The target is ubiquitin-like protein ATG12B from Streptophyta: MATESPNSVQKIVVHLRATGGAPILKQSKFKVSGSDKFANVIDFLRRQLHSDSLFVYVNSAFSPNPDESVIDLYNNFGFDGKLVVNYACSMAWG

The starting antibody Fv, numbered sequentially along each chain, is: VH: EVQLVESGGGLVQPGGSLRLSCAASGFSINSYWMHWVRQAPGKGLEWVASIYAYYEYTSYADSVKGRFTISADTSKNTAYLQMNSLRAEDTAVYYCARDTGTALDYWGQGTLVTVSS VL: DIQMTQSPSSLSASVGDRVTITCRASQSIKNILAWYQQKPGKAPKLLIYSASSLQSGVPSRFSGSRSGTDFTLTISSLQPEDFATYYCQQNYRSPYTFGQGTKVEIK

This is the structural model for those sequences.
């Protein structure tokens, strides 16, 4: 059985970007452990925005599975230690 | 029992520096937003800064941005406020408080900072 | 930034009076508003969160309400221990601003 990579010690800078008229947070960056689930990012955003209606995606339209690790998302969509995460409070994509 | 105990206040000259501590017990600061709120003598409450320690996510009032730094040491369950380039208008009692996500439910007793020549 | 305008700045009342304090937000904060009580030399104490929810251990004579961006704290029958300064605060979006306070004094 292979030893798990030390992904849990790698910090990924999540850069939040407001879309669809969502409120712009004054602090748009935070550090997340690569071993965290994406659900943690979603939950943090929901609390910060006080919004029941929250859509979170990478690139233009990909909504990651909440159970996916942040390091896996970074490896697929990240660059230079950063993962750009878009958020919207609009129901437009339904 | 939830408790917050501030320390580190005192008398300091303008332009000086001071570091405040907020020792927490009865909960993990890693799981809550922590805030500093100040009150100048005879005046109202003014929010100063907040931190979510787990993500090192911070925010500051414009009046202190660039001069004050909020931080946390989760191994000591303690939040800090590093205050640099202090001014007379920074004179206040400084409270730390825990945030439930909707309100500040527990407050420390406060620590007095006096900036005077 | 969201401004919180609290009124009145002070009021005089007698024990047993019904007291009403108002707070207006300059833009929507939904119901993310709290009320605090502060006595001289003491830290603030949370009374009401989420505009109308009573914090544990706070007497039921305290109540809060919301109409749009207007928020009200009501003390139904003022008691001697209620003479204090009251603050509203929005915890909706940074900077987390307070109202300027309302001092409730003995008439």
């Amino acid at each position: 059985m292979a030893t798990e990579s030390p992904n849990s010690v790698q910090k990924i800078v999540v850069h939040l970007r407001a879309t669809g008229g969502a409120p712009i947070l004054k602090q748009s960056k935070f550090k997340v452990s690569g071993s965290d689930k994406f659900a943690n990012v979603i939950d943090f955003l929901r609390r910060q925005l006080h919004s029941d209606s929250l859509f979170v995606y990478v690139n233009s339209a990909f909504s990651p599975n909440p159970d996916e690790s942040v390091i896996d998302l970074y490896n697929n969509f990240g660059f230079d230690g950063k993962l750009v995460v878009n958020y919207a409070c609009s129901m437009a994509w339904g | 029992e939830v408790q917050l105990v501030e320390s580190g206040g005192g008398l300091v000259q303008p332009g000086g520096s001071l570091r405040l501590s907020c020792a927490a017990s009865g909960f993990s600061i890693n799981s809550y937003w922590m805030h500093w709120v100040r009150q100048a003598p005879g005046k109202g409450l003014e929010w100063v800064a907040s931190i979510y320690a787990y993500y090192e996510y911070t925010s500051y009032a414009d009046s202190v941005k660039g001069r004050f730094t909020i931080s946390a040491d989760t191994s000591k369950n303690t939040a800090y406020l590093q205050m640099n380039s202090l001014r007379a208008e920074d004179t206040a009692v400084y409270y730390c408080a825990r945030d439930t996500g909707t309100a500040l439910d527990y407050w420390g007793q406060g620590t007095l900072v006096t900036v005077s020549s | 930034d969201i401004q919180m305008t609290q009124s009145p700045s002070s009021l005089s009342a007698s024990v047993g009076d019904r007291v009403t304090i108002t707070c207006r937000a300059s833009q929507s904060i939904k119901n993310i508003l709290a009320w605090y009580q502060q006595k001289p030399g003491k830290a603030p104490k949370l009374l009401i969160y989420s505009a109308s929810s009573l914090q544990s251990g706070v007497p039921s004579r305290f109540s809060g309400s919301r109409s749009g961006t207007d928020f009200t704290l009501t003390i139904s029958s003022l008691q001697p221990e209620d003479f204090a300064t009251y603050y509203c605060q929005q915890n909706y979006r940074s900077p987390y601003t307070f109202g300027q306070g309302t001092k409730v004094e003995i008439k």

All structures and binding changes here are a computational model's predictions, not observations.

What does VH Y57F do in CDR-H2? Predicted affinity falls sharply. The tyrosine hydrogen-bonds to the backbone of target Q27 and rests against target Q27, F30 and F44, whereas the variant cannot be placed reliably. Phenylalanine lacks only the hydroxyl, so that hydrogen bond probably matters greatly.

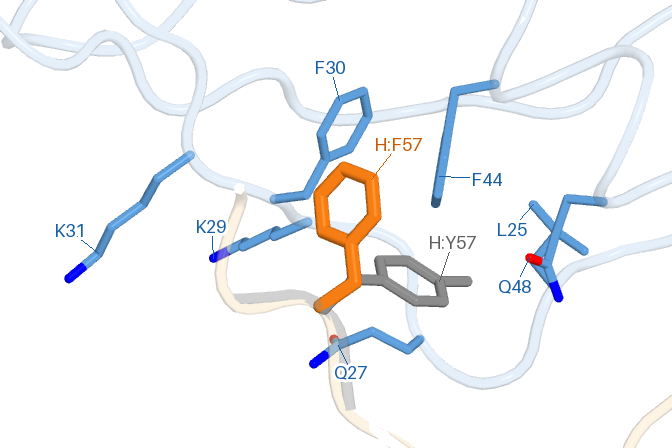
VH Y57F, overlaid on the earlier pose near target Q27, F30 and F44, with the old side chain gray, the new one orange and target residues blue. These views use one predicted model apiece and draw its polar contacts as dashes; the discussion ignores those that don't recur across predictions.

How does VH Y55V + VL K30Y fare? It is predicted to bind more weakly. VH Y55 lies against target F30, V32 and F44, pairs backbones with K31 and hydrogen-bonds to the backbone of N40. VL K30, in CDR-L1, bonds to the backbone of target H50. The variant's position is uncertain, and either change could be responsible.

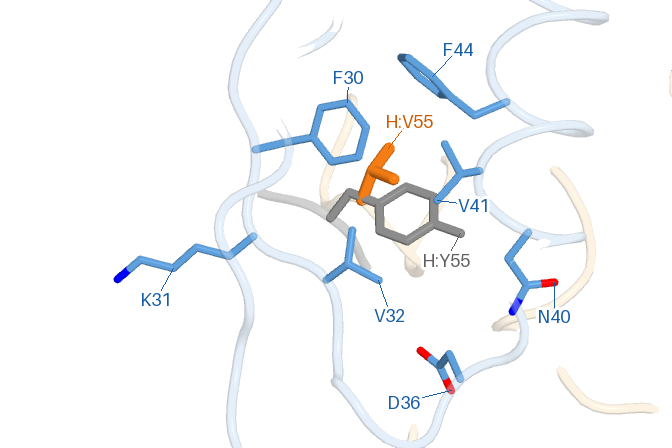
VH Y55V beside target F30, V32, N40 and F44.

What about VH Y55S alone? Computed binding goes down steeply, with no dependable placement. Serine keeps a hydroxyl but is presumably too small to cover the hydrophobic patch where the target's strand meets its helix.

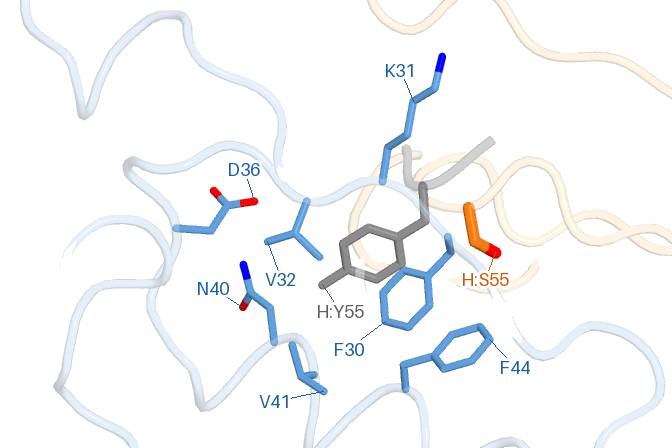
VH Y55S near target F30, K31, V32 and F44.

What follows from VH E56W + Y57S? This is a much poorer predicted binder. Tryptophan cannot make the salt bridge from VH E56 to target K31, and serine lacks the ring and reach of VH Y57. The model settles on no trustworthy arrangement, and the two losses cannot be separated.

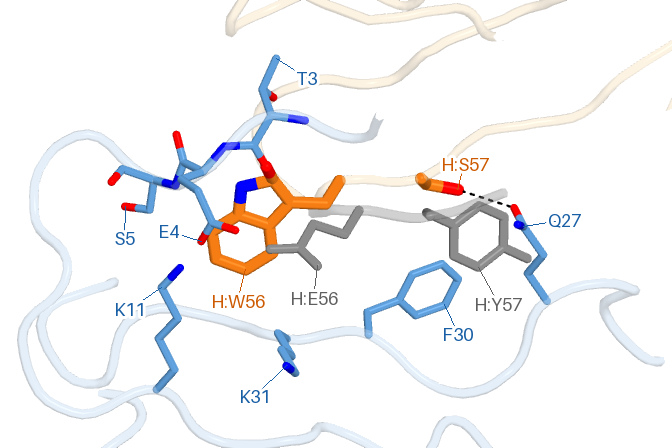
VH E56W + Y57S with target K11, Q27, F30 and K31.

And VH Y52G + Y57W? Predicted affinity falls a long way, and the binding geometry is unresolved. Both tyrosines lean on target F44 in the baseline. Glycine removes one ring, while tryptophan enlarges the other and drops its hydroxyl, so either could spoil the fit.

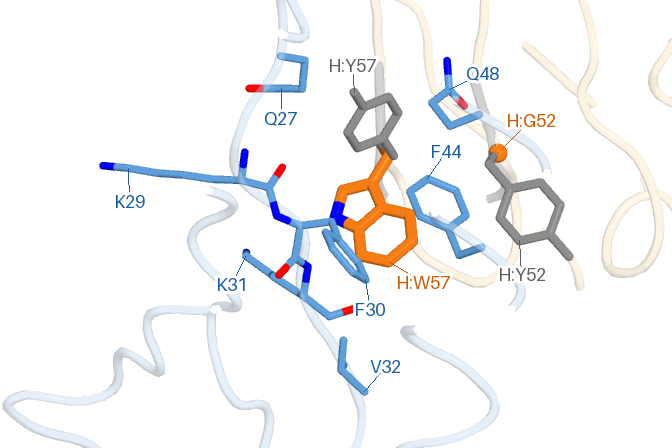
VH Y52G + Y57W, overlaid on the earlier pose near target Q27, F30 and F44.

How does VH E56T + VL K30Y compare? It is predicted to bind far more weakly, and cannot be positioned with confidence. Neutral threonine gives up the charge pairing with target K31, and VL loses the lysine that reaches the backbone of target H50. Both rounds containing VL K30Y lose ground, but neither tests it alone.

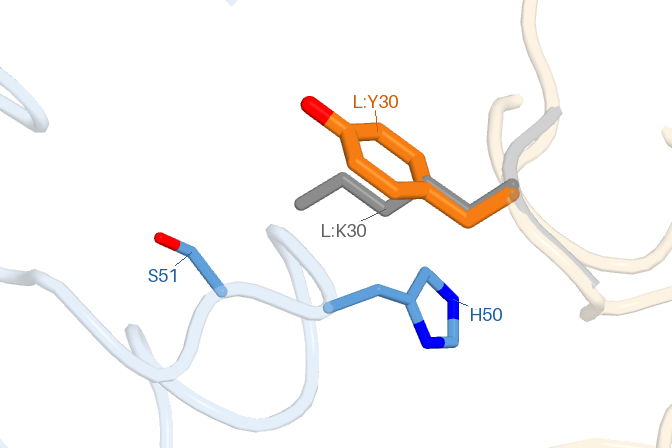
VL K30Y, overlaid on the earlier pose beside target H50 and S51.

What happens with VH T58F + VL N91T? Computed binding goes up, and the pair enters the baseline. VH 58 only grazes target Q27 before and after. VL 91, in CDR-L3, keeps its hydrogen bond to target H50, which uses the binder's backbone and so need not depend on the side chain. These contacts do not explain the gain.

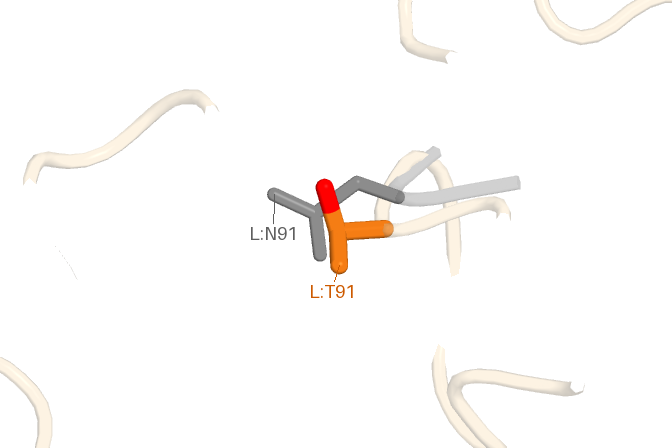
VL N91T, with no target residue close enough to draw.

What comes of VH S28T in CDR-H1? Predicted affinity is about the same, and the baseline stands. Neither residue makes lasting contact with the target, so the extra methyl group probably has nothing to act on.

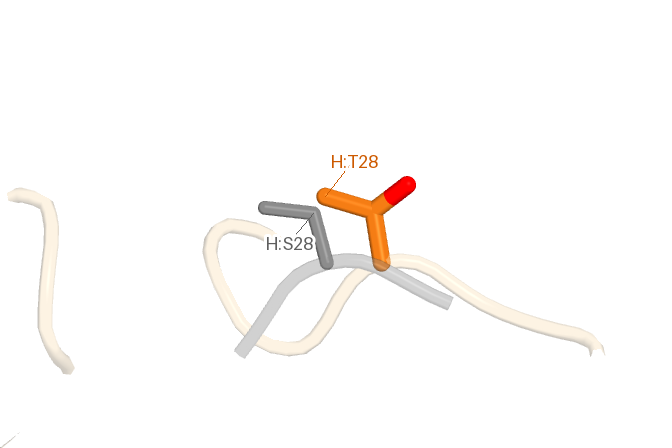
VH S28T, with no target residue within drawing range.

Where does VH S59N + VL S94Q lead? The design is predicted to bind more tightly, and both changes are kept. VH 59, previously without stable contact, now brushes target K26 and Q27, while VL 94 still just skims K26. Next door, the backbone of VH F58 gains a hydrogen bond to target Q27. The longer polar side chains may help seat this target loop, though neither can be credited alone.

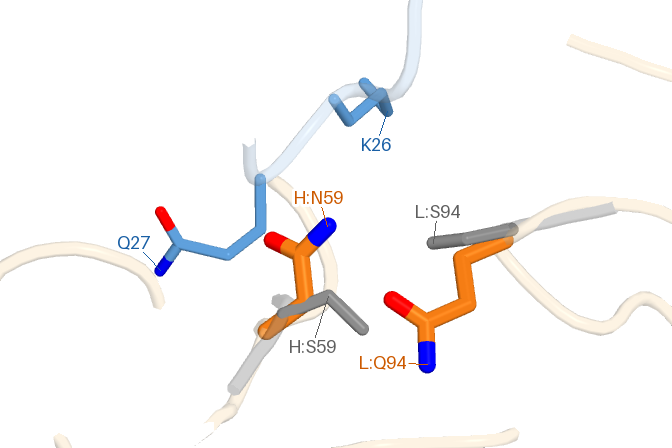
VH S59N + VL S94Q beside target K26 and Q27.

What is the effect of VH Y57L + VL Y96W? Computed binding drops heavily, and no credible placement emerges. VL Y96 has only glancing contact with target Q48, whereas VH Y57 bonds to the backbone of target Q27 and now also lies against K29. Leucine cannot make that bond, making it the likelier cause, though the bulkier tryptophan may contribute.

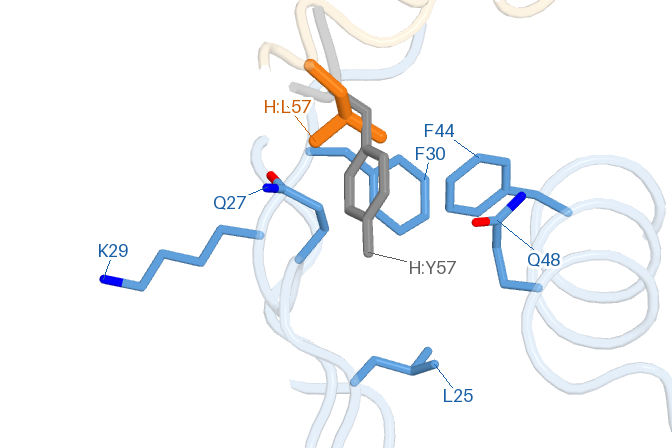
VH Y57L among target Q27, K29, F30 and F44.

How about VH Y55I + VL T91F? It is a far poorer predicted binder. Isoleucine keeps target F30, F44 and the backbone pairing with K31, but loses V32. VL 91 retains its bond to target H50, while VL Y92 loses its own and VH Y57 leaves target K29. A new salt bridge from VH D99 to target R47 evidently does not compensate. Incomplete coverage of the hydrophobic patch fits the earlier rounds, but VL F91 may share the blame.

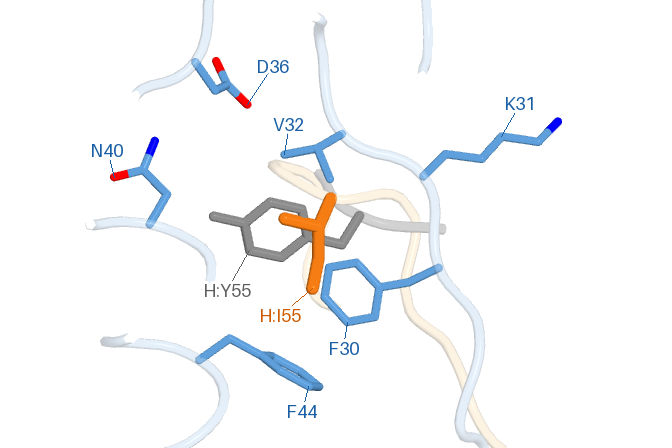
VH Y55I with target F30, K31, V32 and F44.

What does VH W33Q do in CDR-H1? Predicted affinity rises, and the change joins the baseline. Tryptophan rests against F44 and Q48 on the target's helix, whereas glutamine hydrogen-bonds to Q48. VH Y52 also gains a hydrogen bond to target R47, and VH Y57 now contacts Q48. A slimmer side chain may let these neighbours settle against the helix.

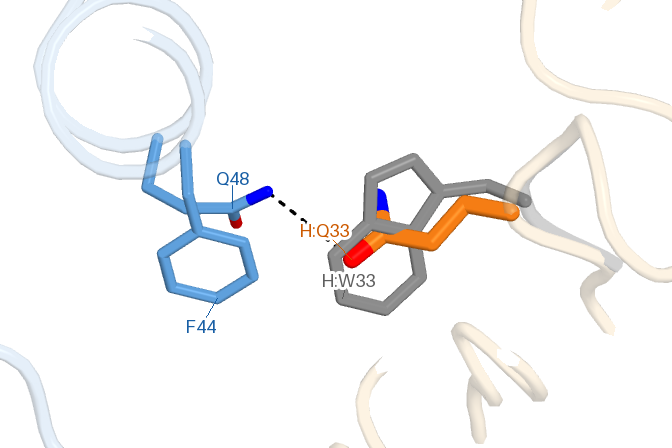
VH W33Q facing target F44 and Q48.

What if we make VH Q33V + VL T91H? Computed binding is essentially unchanged, so the baseline stays. Valine gives up the bond to target Q48 and only brushes R47, while histidine preserves the backbone bond to target H50. Unless histidine offsets a loss, shedding bulk at VH 33 may matter more than glutamine's hydrogen bond.

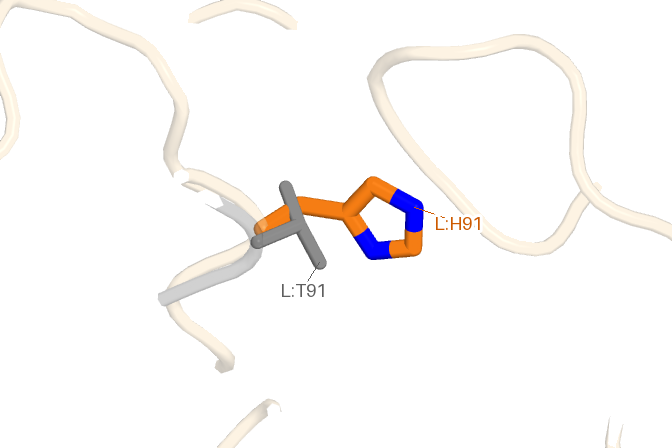
VL T91H, with no target residue near enough to show.

And VH F58H + N59G? The variant is predicted to bind more weakly. VH 58 loses its backbone hydrogen bond to target Q27, and VH 59 loses its light touch on the same residue. Glycine's flexibility might loosen this stretch, though histidine's role is not isolated.

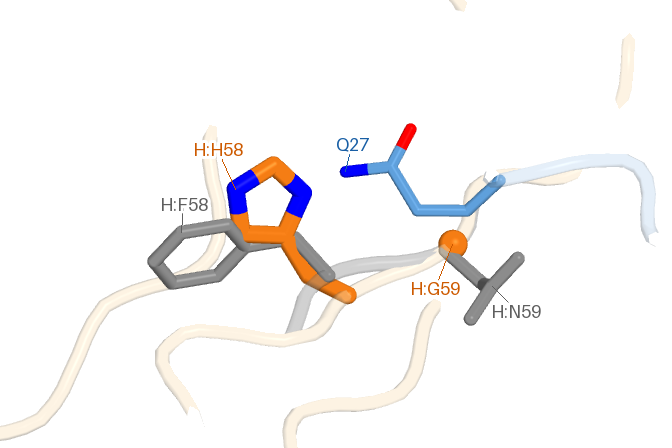
VH F58H + N59G next to target Q27.

What results from VH Y55G? Predicted affinity falls steeply. The backbone pairing with target K31 survives, but contact with F30, V32 and F44 disappears and the binder shifts. VH Y54 moves toward target V32 and S33, and VH N59 bonds to the backbone of target Q27. Meanwhile the VH F58 bond to Q27 and the VL D1 salt bridge to target K26 are lost. Backbone pairing apparently cannot hold the binder in place without the ring.

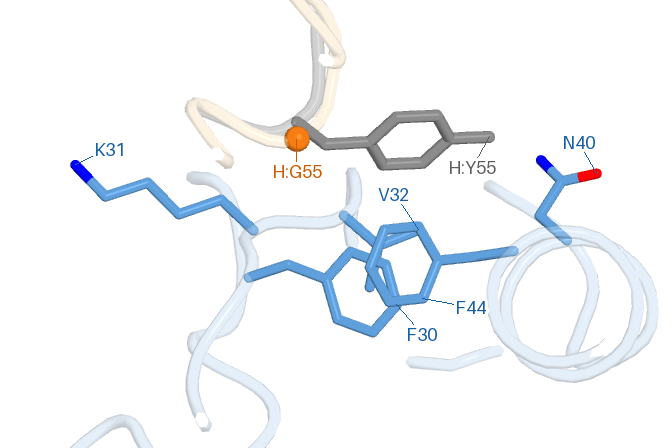
VH Y55G near target F30, K31, V32 and F44.

How does VH Y57E + VL P95A fare? Computed binding goes far down, with no reliable arrangement. Glutamate would put a charge where tyrosine meets target F30 and F44, and alanine removes the CDR-L3 proline that rests against target K26. The first fits the pattern at VH 57, but both could contribute.

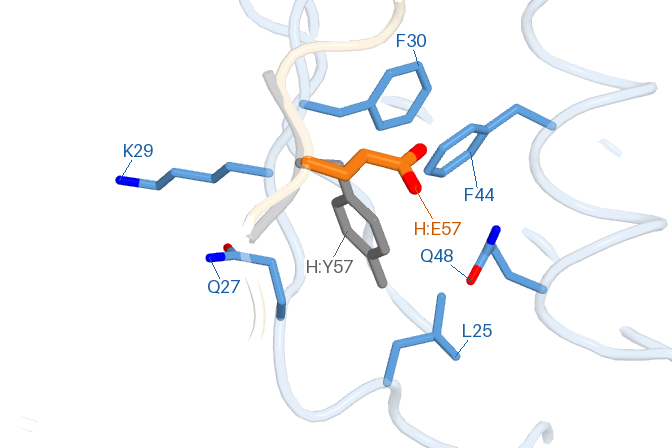
VH Y57E, overlaid on the earlier pose near target Q27, F30, F44 and Q48.

The best design carries VH W33Q + T58F + S59N and VL N91T + S94Q. It is predicted to bind far more tightly than the start, with moderate confidence in its modelled interface.

Its sequence is: VH: EVQLVESGGGLVQPGGSLRLSCAASGFSINSYQMHWVRQAPGKGLEWVASIYAYYEYFNYADSVKGRFTISADTSKNTAYLQMNSLRAEDTAVYYCARDTGTALDYWGQGTLVTVSS VL: DIQMTQSPSSLSASVGDRVTITCRASQSIKNILAWYQQKPGKAPKLLIYSASSLQSGVPSRFSGSRSGTDFTLTISSLQPEDFATYYCQQTYRQPYTFGQGTKVEIK

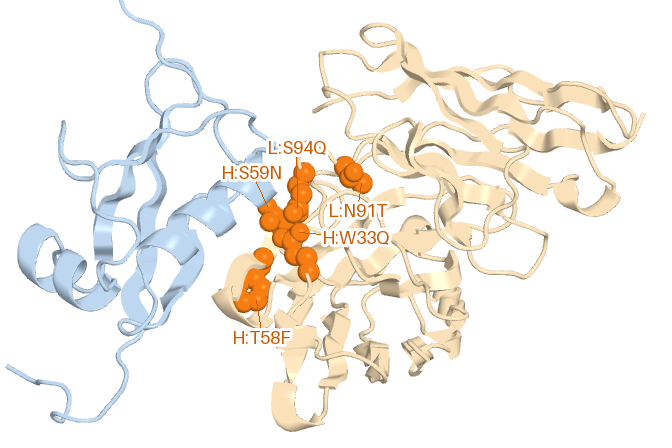
The whole final complex, target pale blue and binder pale orange, with side chains that differ from the start as orange spheres.

So what does this target want? Above all, the predictions favor tyrosines at VH 55 and 57. The first covers target F30, V32 and F44 while pairing backbones with K31. The second adds a hydroxyl for the backbone of target Q27 to a ring against F30 and F44.

Along the target's helix, they favor glutamine over tryptophan at VH 33, with valine possibly serving too, and VH Y52 meets target F44 and R47. Near the target's K26 and Q27 loop, they favor VH F58 and N59 with VL Q94, although these were changed only in pairs.

Around the edge, the model places acidic residues against target lysines: VH E56 with K11 and K31, and VH D62 and VL D1 with K26. VL K30, I32, T91 and Y92 meet target H50. The individual worth of these contacts is untested.

The predictions argue against shrinking VH 55 or replacing VH Y57, even with phenylalanine, and more tentatively against removing the charge at VH 56 or VL 30.